# Fitting a Nanobody to a FaeA-like Protein

How do you grip a surface where an aromatic ring, a positive charge and a greasy side chain sit together on one helix? The ring needs cover, the charge needs a polar partner, and the binder has to supply both in very little space. That is the problem posed by our target, a FaeA-like family protein from Enterobacterales.

Here is the target: MDKLTKKERIYMNLGKICSTRMGETRSTDPYLPESCWPKTREVAEECGESIYVTRHWLLQLVGEGKVNCYQGGAGRSNSLRWCIPNR

And here is the starting nanobody: EVQLVESGGGLVQPGGSLRLSCAASGFTFGGVATGWFRQAPGQEREFVAAIEESDGSTDYSDSAEGRFTISRDNAKNTVYLQMNSLKPEDTGVYFCVREQATPSGGAETVWGQGTQVTVSS

Predicted starting complex, target first:
């Protein structure tokens, strides 16, 4: 059994949050609205990692094309939101 | 493009102190946060400390807490890592990492080349 890296755990937990929120919207839209994308703090709490470490790996995943991020609202670091681009 | 230049590494005895600097130049977009990672030979890079540009809040690894202090000089666009009570296990290459905004409304990371810290009795 292979151990999951921090990056892999963060990716998996982001996916879980997004899937849960998609079910809660009851929308027929195949994409989660950007206003519903989890914030860095929410992902960090789910993973048991610090905000900075979580954002660090999420940004690496964005560079790999596995995660999208959106900066909405005021405050740069606190306003970043994340999703897995779903097909 | 943004470039990061680390400085302040060197050889120090256990219990000693060093101050690392990370100077950023060539800004295209606004900064989000700056952090430090370190890597010993044969090890993965590990988080040390970070500071948020928006409110100055800080984050430290367990090994850094209480011994290291990260700070930012906004006028010089420079981040410092004050390292006190250094131990041989602090030995490694210390990398500065800056998170910054992109034109698309997201963020990206920029890495420095690293500065060597050696703690040896």
């Amino acid at each position: 059994m292979d151990k999951l890296t921090k990056k892999e755990r963060i990716y998996m937990n982001l996916g879980k949050i997004c899937s849960t929120r998609m079910g809660e919207t009851r929308s027929t839209d195949p994409y989660l609205p950007e206003s519903c994308w989890p914030k860095t703090r929410e992902v960090a709490e789910e993973c048991g990692e610090s905000i900075y470490v979580t954002r660090h790996w999420l940004l690496q995943l964005v560079g790999e094309g596995k995660v999208n991020c959106y900066q909405g609202g005021a405050g740069r670091s606190n306003s970043l939101r994340w999703c897995i681009p779903n097909r | 493009e943004v470039q990061l230049v680390e400085s302040g590494g060197g050889l120090v005895q256990p219990g000693g102190s060093l101050r690392l600097s990370c100077a950023a130049s060539g800004f295209t977009f606004g900064g989000v946060a700056t952090g430090w990672f370190r890597q010993a030979p044969g090890q993965e890079r590990e988080f040390v400390a970070a500071i948020e540009e928006s409110d100055g809040s800080t984050d430290y690894s367990d090994s850094a807490e209480g011994r290291f202090t990260i700070s930012r000089d906004n006028a010089k666009n420079t981040v410092y890592l004050q390292m006190n009570s250094l131990k041989p296990e602090d030995t490694g290459v210390y990398f500065c990492v800056r998170e910054q905004a992109t034109p698309s409304g997201g963020a990206e990371t920029v890495w420095g080349q690293g500065t060597q810290v050696t703690v040896s009795s």

Every structure and outcome here is computed, and none comes from experiment. Numbering runs sequentially along each chain, with no antibody scheme.

The target helix carries Y52, R55, H56 and L59, with Q71 and L80 on nearby strands. At the start, the binder's A33, F37, F47, A50 and E99 gather around target Y52. Each step makes a substitution in the working design, meaning the best one so far, and is judged against it.

## CDR3, between helix and strand

We begin with E99R in CDR3. The glutamate lies against target Y52, R55 and L59 and forms a salt bridge with R55. Under E99R, the predicted interface becomes far weaker. The variant finds no reliable placement, plausibly because a long, positive side chain now faces the target's own arginine. We keep E99.

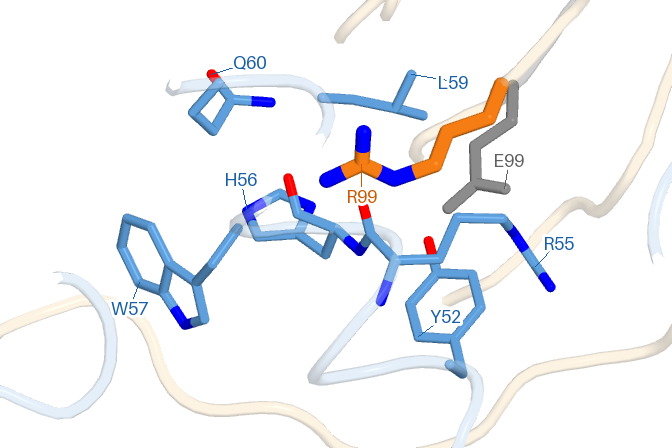
E99R laid onto the earlier design's pose, with the old side chain gray, the new one orange, and target residues including Y52, R55 and L59 blue. Dashes in these pictures mark polar contacts in a single prediction; only those that persist from model to model count as bonds in the text.

Two positions along comes A101L, where the alanine has no steady contact with the target. This variant is predicted to be affinity-enhancing. The leucine reaches target Q71, and binder V32 gains contact with target R55. The longer side chain probably spans a gap that alanine leaves open. L101 joins the working design.

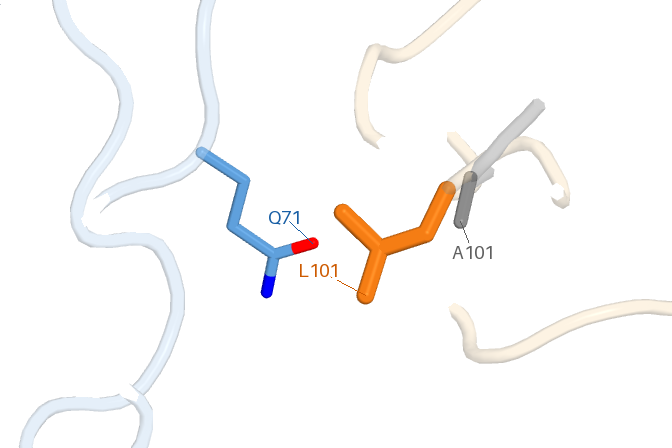
A101L beside target Q71.

Now take that leucine, resting on target Q71, and make L101Q. When you put this into the binder, computed affinity falls. The glutamine makes a hydrogen bond to the backbone of target G75 in place of the packing on Q71. A bond that must compete with water seems a poor exchange for nonpolar contact, so leucine stays.

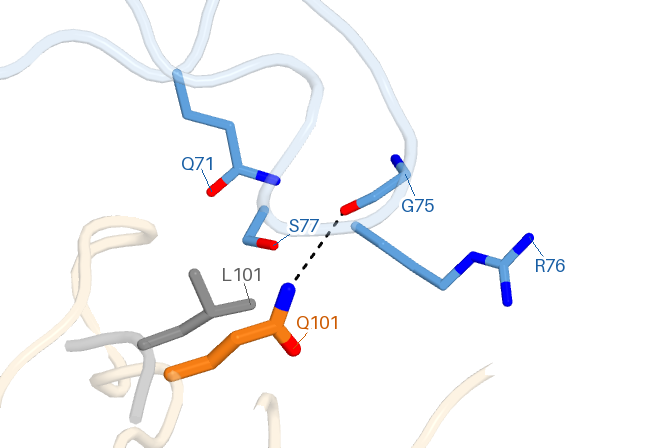
L101Q with target Q71, G75, R76 and S77.

## CDR1 and CDR2 against the helix

In CDR1, V32Y replaces a valine that leans on target R55. It renders the binder, as modelled, far less potent at binding. The tyrosine still touches R55 and also reaches target L80, so the contacts alone do not explain the drop. Perhaps the ring is too bulky to sit comfortably. We retain valine.

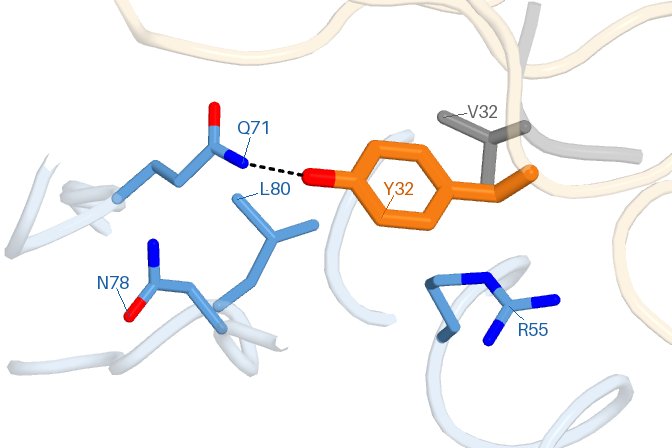
V32Y among target R55, Q71, N78 and L80.

In CDR2, A50V enlarges an alanine whose methyl group meets target Y52. The computed verdict is that it seems to hurt binding. Valine still touches the ring, but binder A33 and F37 lose it, and binder F47 loses target V53. The extra bulk apparently holds the target away from these neighbours. A50 remains.

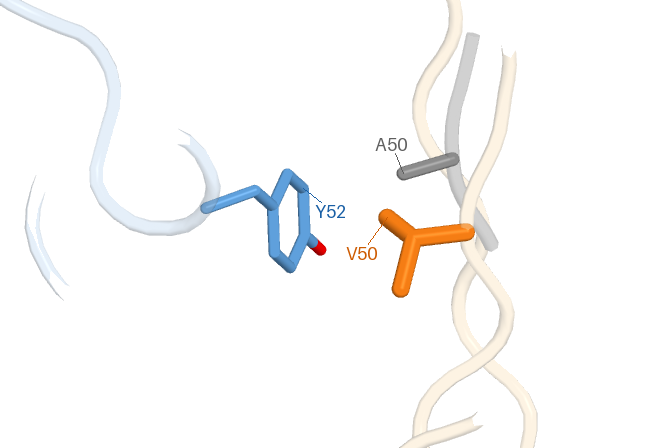
A50V next to target Y52.

Back in CDR1, G35W puts a tryptophan where glycine only grazes target Y52. Under this substitution, the interface is expected to become much weaker. No dependable binding arrangement emerges. A reasonable inference is that the indole takes up room that the target's tyrosine needs, and we keep the glycine.

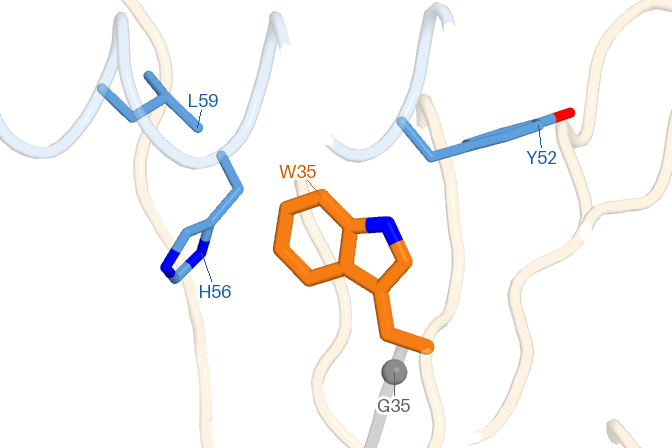
G35W with target Y52, H56 and L59.

## The backbone contact at the strand

G105N changes a CDR3 glycine whose backbone forms a hydrogen bond with the backbone of target Q71. The prediction classes this variant as affinity-enhancing. The same bond persists and no new contact appears to account for the gain. One possibility is that replacing flexible glycine steadies the loop. We carry N105 forward alongside L101.

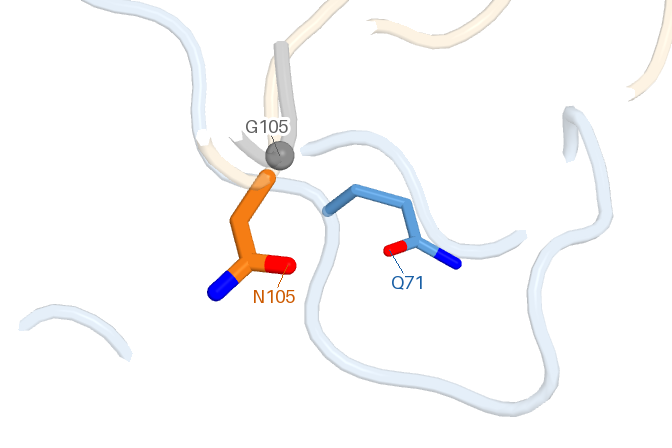
G105N beside target Q71.

## Around the target's tyrosine and arginine

A50W returns us to the CDR2 alanine against target Y52. When you put tryptophan here, predicted affinity falls sharply. It touches Y52, as binder D59 now does, but binder A33 and F37 again lose that ring, and binder F47 loses target V53. Valine costs the same contacts, which suggests a space sized for alanine. We leave A50 in place.

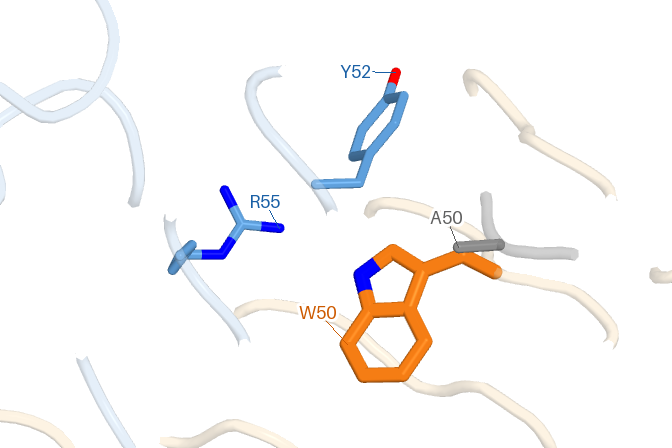
A50W with target Y52 and R55.

Next is E99Y, replacing the glutamate that pairs with target R55 and lies along Y52 and L59. In the model, it renders the binder much less potent at binding. The complex cannot be placed with confidence. Presumably the salt bridge is gone and the large phenol ring cannot fit well enough to compensate. E99 stays.

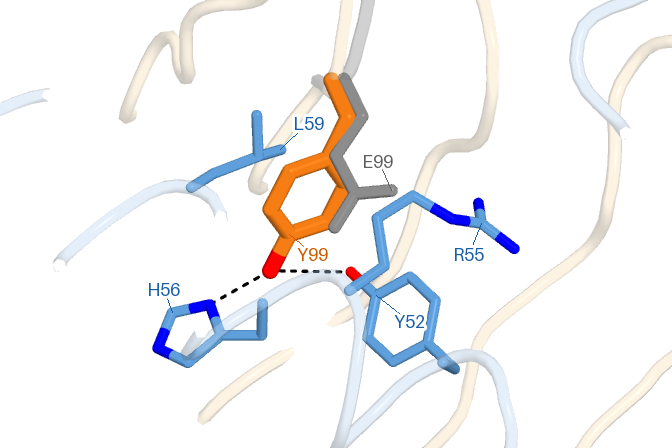
E99Y facing target Y52, R55, H56 and L59.

The binder's own position 52, in CDR2, holds another glutamate that forms a salt bridge with target R55. We make E52V. By the calculation, this seems to hurt binding badly. There is no trustworthy pose to inspect, but a short hydrocarbon cannot pair with arginine, and that loss is the likely cause. We keep E52.

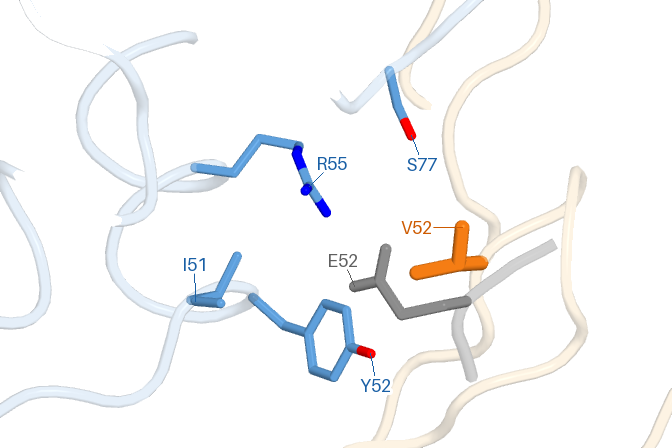
Binder substitution E52V with target I51, Y52, R55 and S77.

## Along the CDR3 face

L101A trims the leucine, which in this working design lies against target Q71 and G75. Under L101A, the modelled interface becomes far weaker. Alanine makes no lasting contact, binder V32 loses target R55, and binder A107 shifts from target L80 to L59. Leucine thus appears to position its neighbours as well as supplying contact of its own, and it stays.

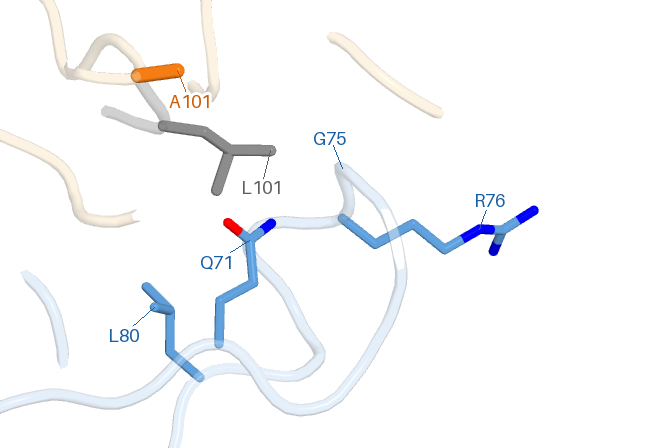
L101A with target Q71, G75, R76 and L80.

E99H again replaces the glutamate that touches target Y52 and L59 and pairs its charge with R55. This variant comes out as affinity-enhancing in the prediction. Histidine keeps those neighbours, adds target H56, and forms a hydrogen bond with R55. The backbones of binder G35 and V97 now make hydrogen bonds to target Y52, and binder D59 settles against target S50. In exchange, binder F37 loses target Y52 and binder T109 loses target L59.

Why might histidine suit a place where tyrosine and arginine fare badly? Its compact, polar ring can probably partner the target's arginine while letting Y52 seat against the binder's backbone. H99 enters the working design.

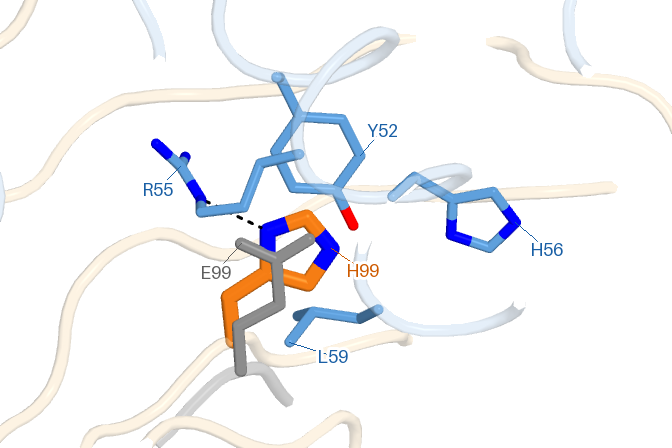
E99H facing target Y52, R55, H56 and L59.

N105L swaps the asparagine whose backbone bonds to that of target Q71. When you put leucine here, computed affinity holds about level. The backbone bond survives too. Since a polar and a nonpolar residue serve similarly, the earlier gain more likely comes from leaving glycine behind than from the amide itself. We stay with N105.

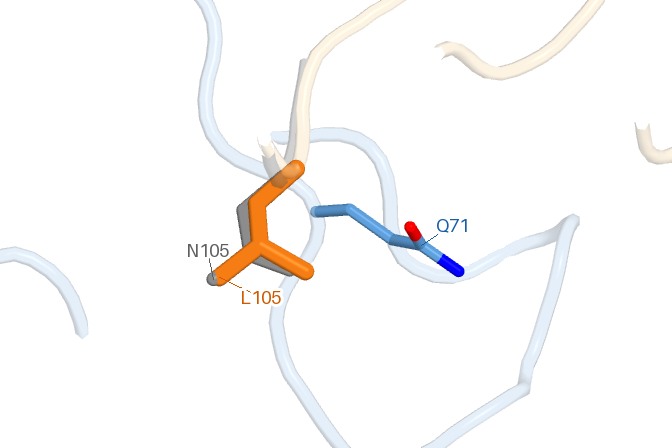
N105L beside target Q71.

## CDR1 beside the tyrosine

G35S adds a small side chain to the glycine whose backbone now bonds to target Y52. It is predicted to render the binder far less potent at binding. As with tryptophan, no convincing pose appears. If even serine is too much, the target's tyrosine probably needs unobstructed access to this backbone. G35 is retained.

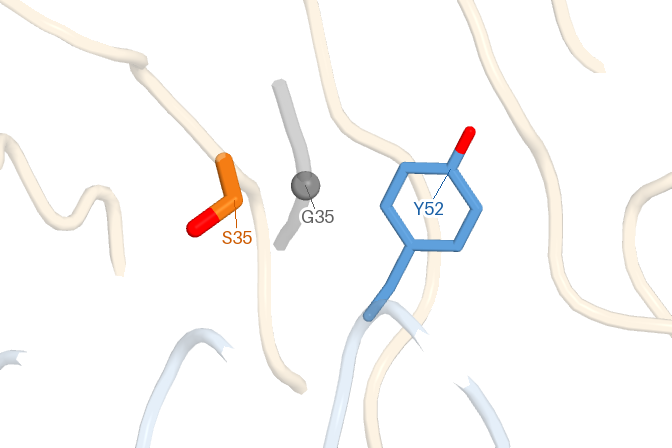
G35S next to target Y52.

Next door, T34S removes a methyl group from a threonine that only brushes target Y52. The modelled verdict is that it seems to hurt binding. Serine brushes the ring just as lightly, but the bonds from binder G35 and V97 to Y52 disappear, and binder V32 loses target S77. The branched threonine may support the local backbone shape, and we keep it.

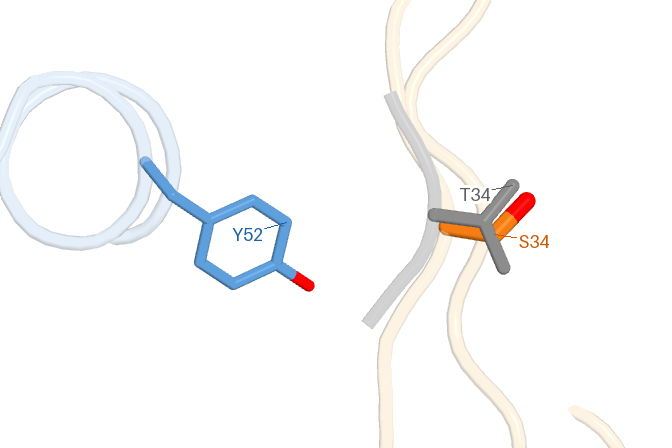
T34S near target Y52.

## The neighbours of the target's arginine

H99D puts an acid in place of the histidine that contacts target Y52, R55, H56 and L59. Under H99D, the computed interface becomes much weaker. Aspartate bonds to H56 and touches L59, but no longer engages R55 or Y52. The backbone bonds to Y52 also go, as does binder D59's packing on target S50. Negative charge alone seems insufficient, perhaps because aspartate lacks glutamate's reach. H99 stays.

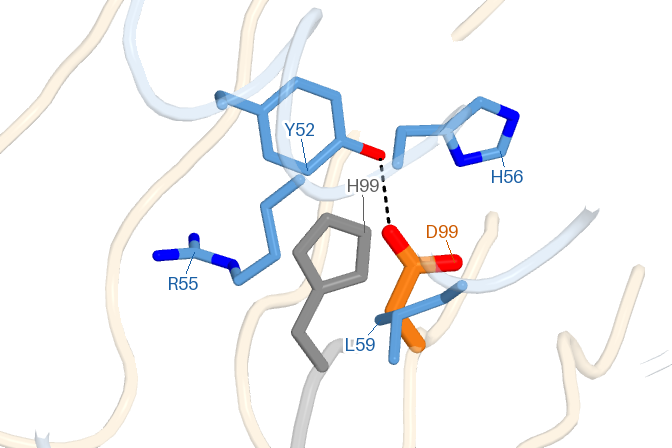
H99D facing target Y52, R55, H56 and L59.

H99L replaces the same histidine, with its spread along the helix and its hydrogen bond to target R55. This variant is predicted to be strongly affinity-lowering. It yields no settled pose. Leucine is roughly comparable in size but cannot accept a hydrogen bond, which suggests that this position needs polarity as well as fit. We keep histidine.

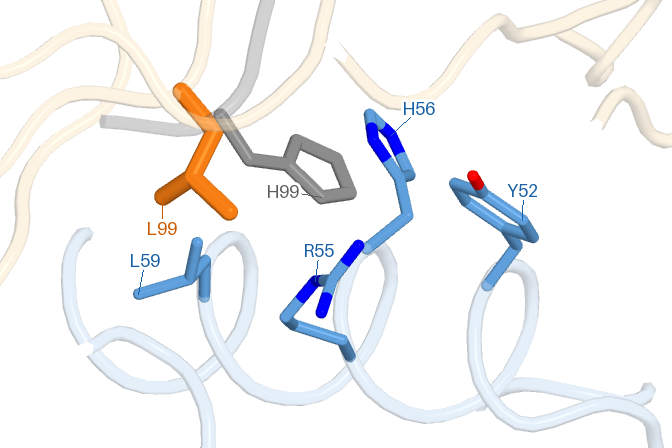
H99L facing target Y52, R55, H56 and L59.

We revisit V32Y, now with H99 and N105 present and the valine touching target R55 and S77. When you put tyrosine into this background, expected affinity falls steeply. The ring meets target R55 and L80, and the residue bonds to the backbone of target N78. However, binder L101 loses L80, and binder G35 and V97 lose their bonds to target Y52. The tyrosine seems to gain its contacts by disturbing the central ones, so V32 remains.

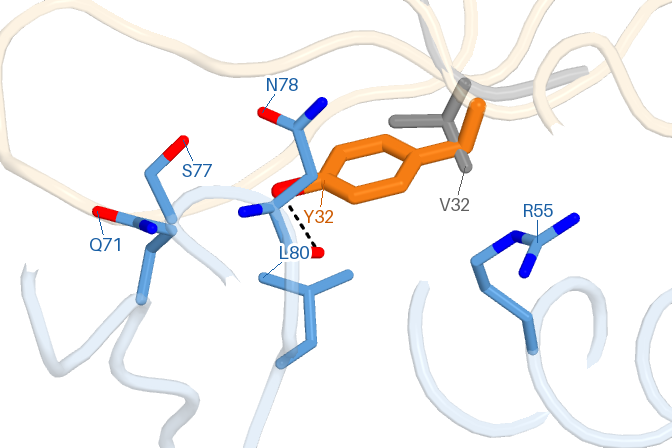
V32Y among target R55, Q71, S77, N78 and L80.

V32I adds one carbon to that valine against target R55 and S77. As modelled, it renders the binder neither appreciably more nor less potent at binding. Isoleucine touches the same residues, so there appears to be room for a slightly longer branched side chain, with no benefit from it. The working design keeps valine.

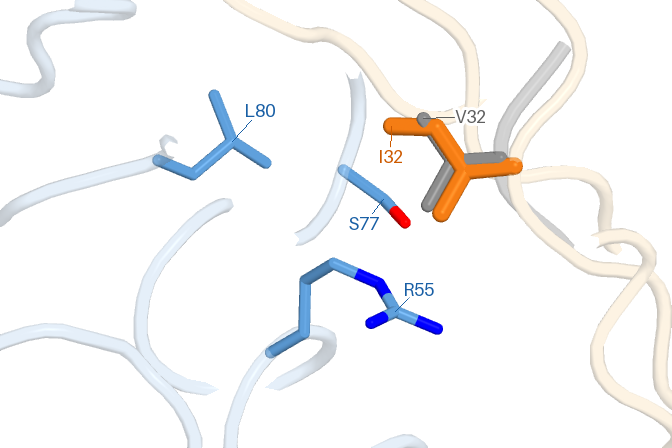
V32I with target R55, S77 and L80.

## The interface as a whole

The best design overall carries E99H/A101L/G105N. It is predicted to bind far better than the start, with moderate confidence in the modelled interface.

Its sequence is: EVQLVESGGGLVQPGGSLRLSCAASGFTFGGVATGWFRQAPGQEREFVAAIEESDGSTDYSDSAEGRFTISRDNAKNTVYLQMNSLKPEDTGVYFCVRHQLTPSNGAETVWGQGTQVTVSS

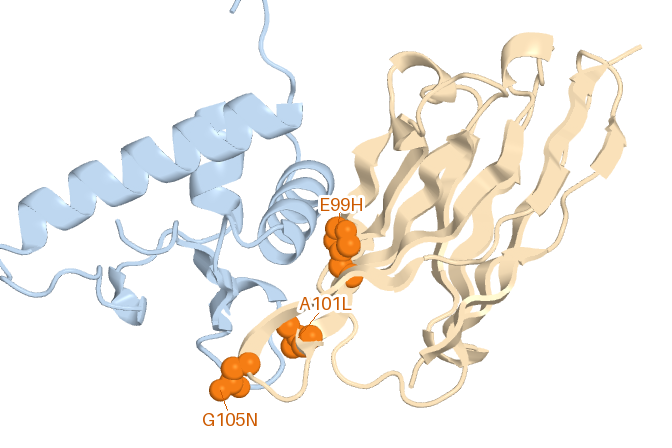
The whole final complex, target pale blue and binder pale orange, with the side chains of E99H/A101L/G105N as orange spheres.

So what does this target want? The predictions favor a close, uncrowded seat for its Y52. On the binder, that means glycine at 35 and alanine at 50, with A33 and F47 alongside and T34 apparently supporting the backbone. For target R55, they favor a glutamate at binder position 52 and a polar side chain of suitable reach at 99, where histidine does best and glutamate comes next.

Toward the target's strands, they favor a leucine at binder position 101 to cover Q71 and L80. At binder position 105, where the contact runs through the backbone, asparagine and leucine serve about equally. Binder position 32 suits a modest branched side chain, either valine or isoleucine.

The predictions argue against added bulk at binder positions 35 and 50, tyrosine at 32, trimming 34 or 101, a polar swap at 101, glycine at 105, and losing the acid at 52. At 99, they disfavor arginine, tyrosine, aspartate and leucine. Above all, they favor keeping target Y52 and R55 closely held, even when a larger side chain offers extra contacts nearby.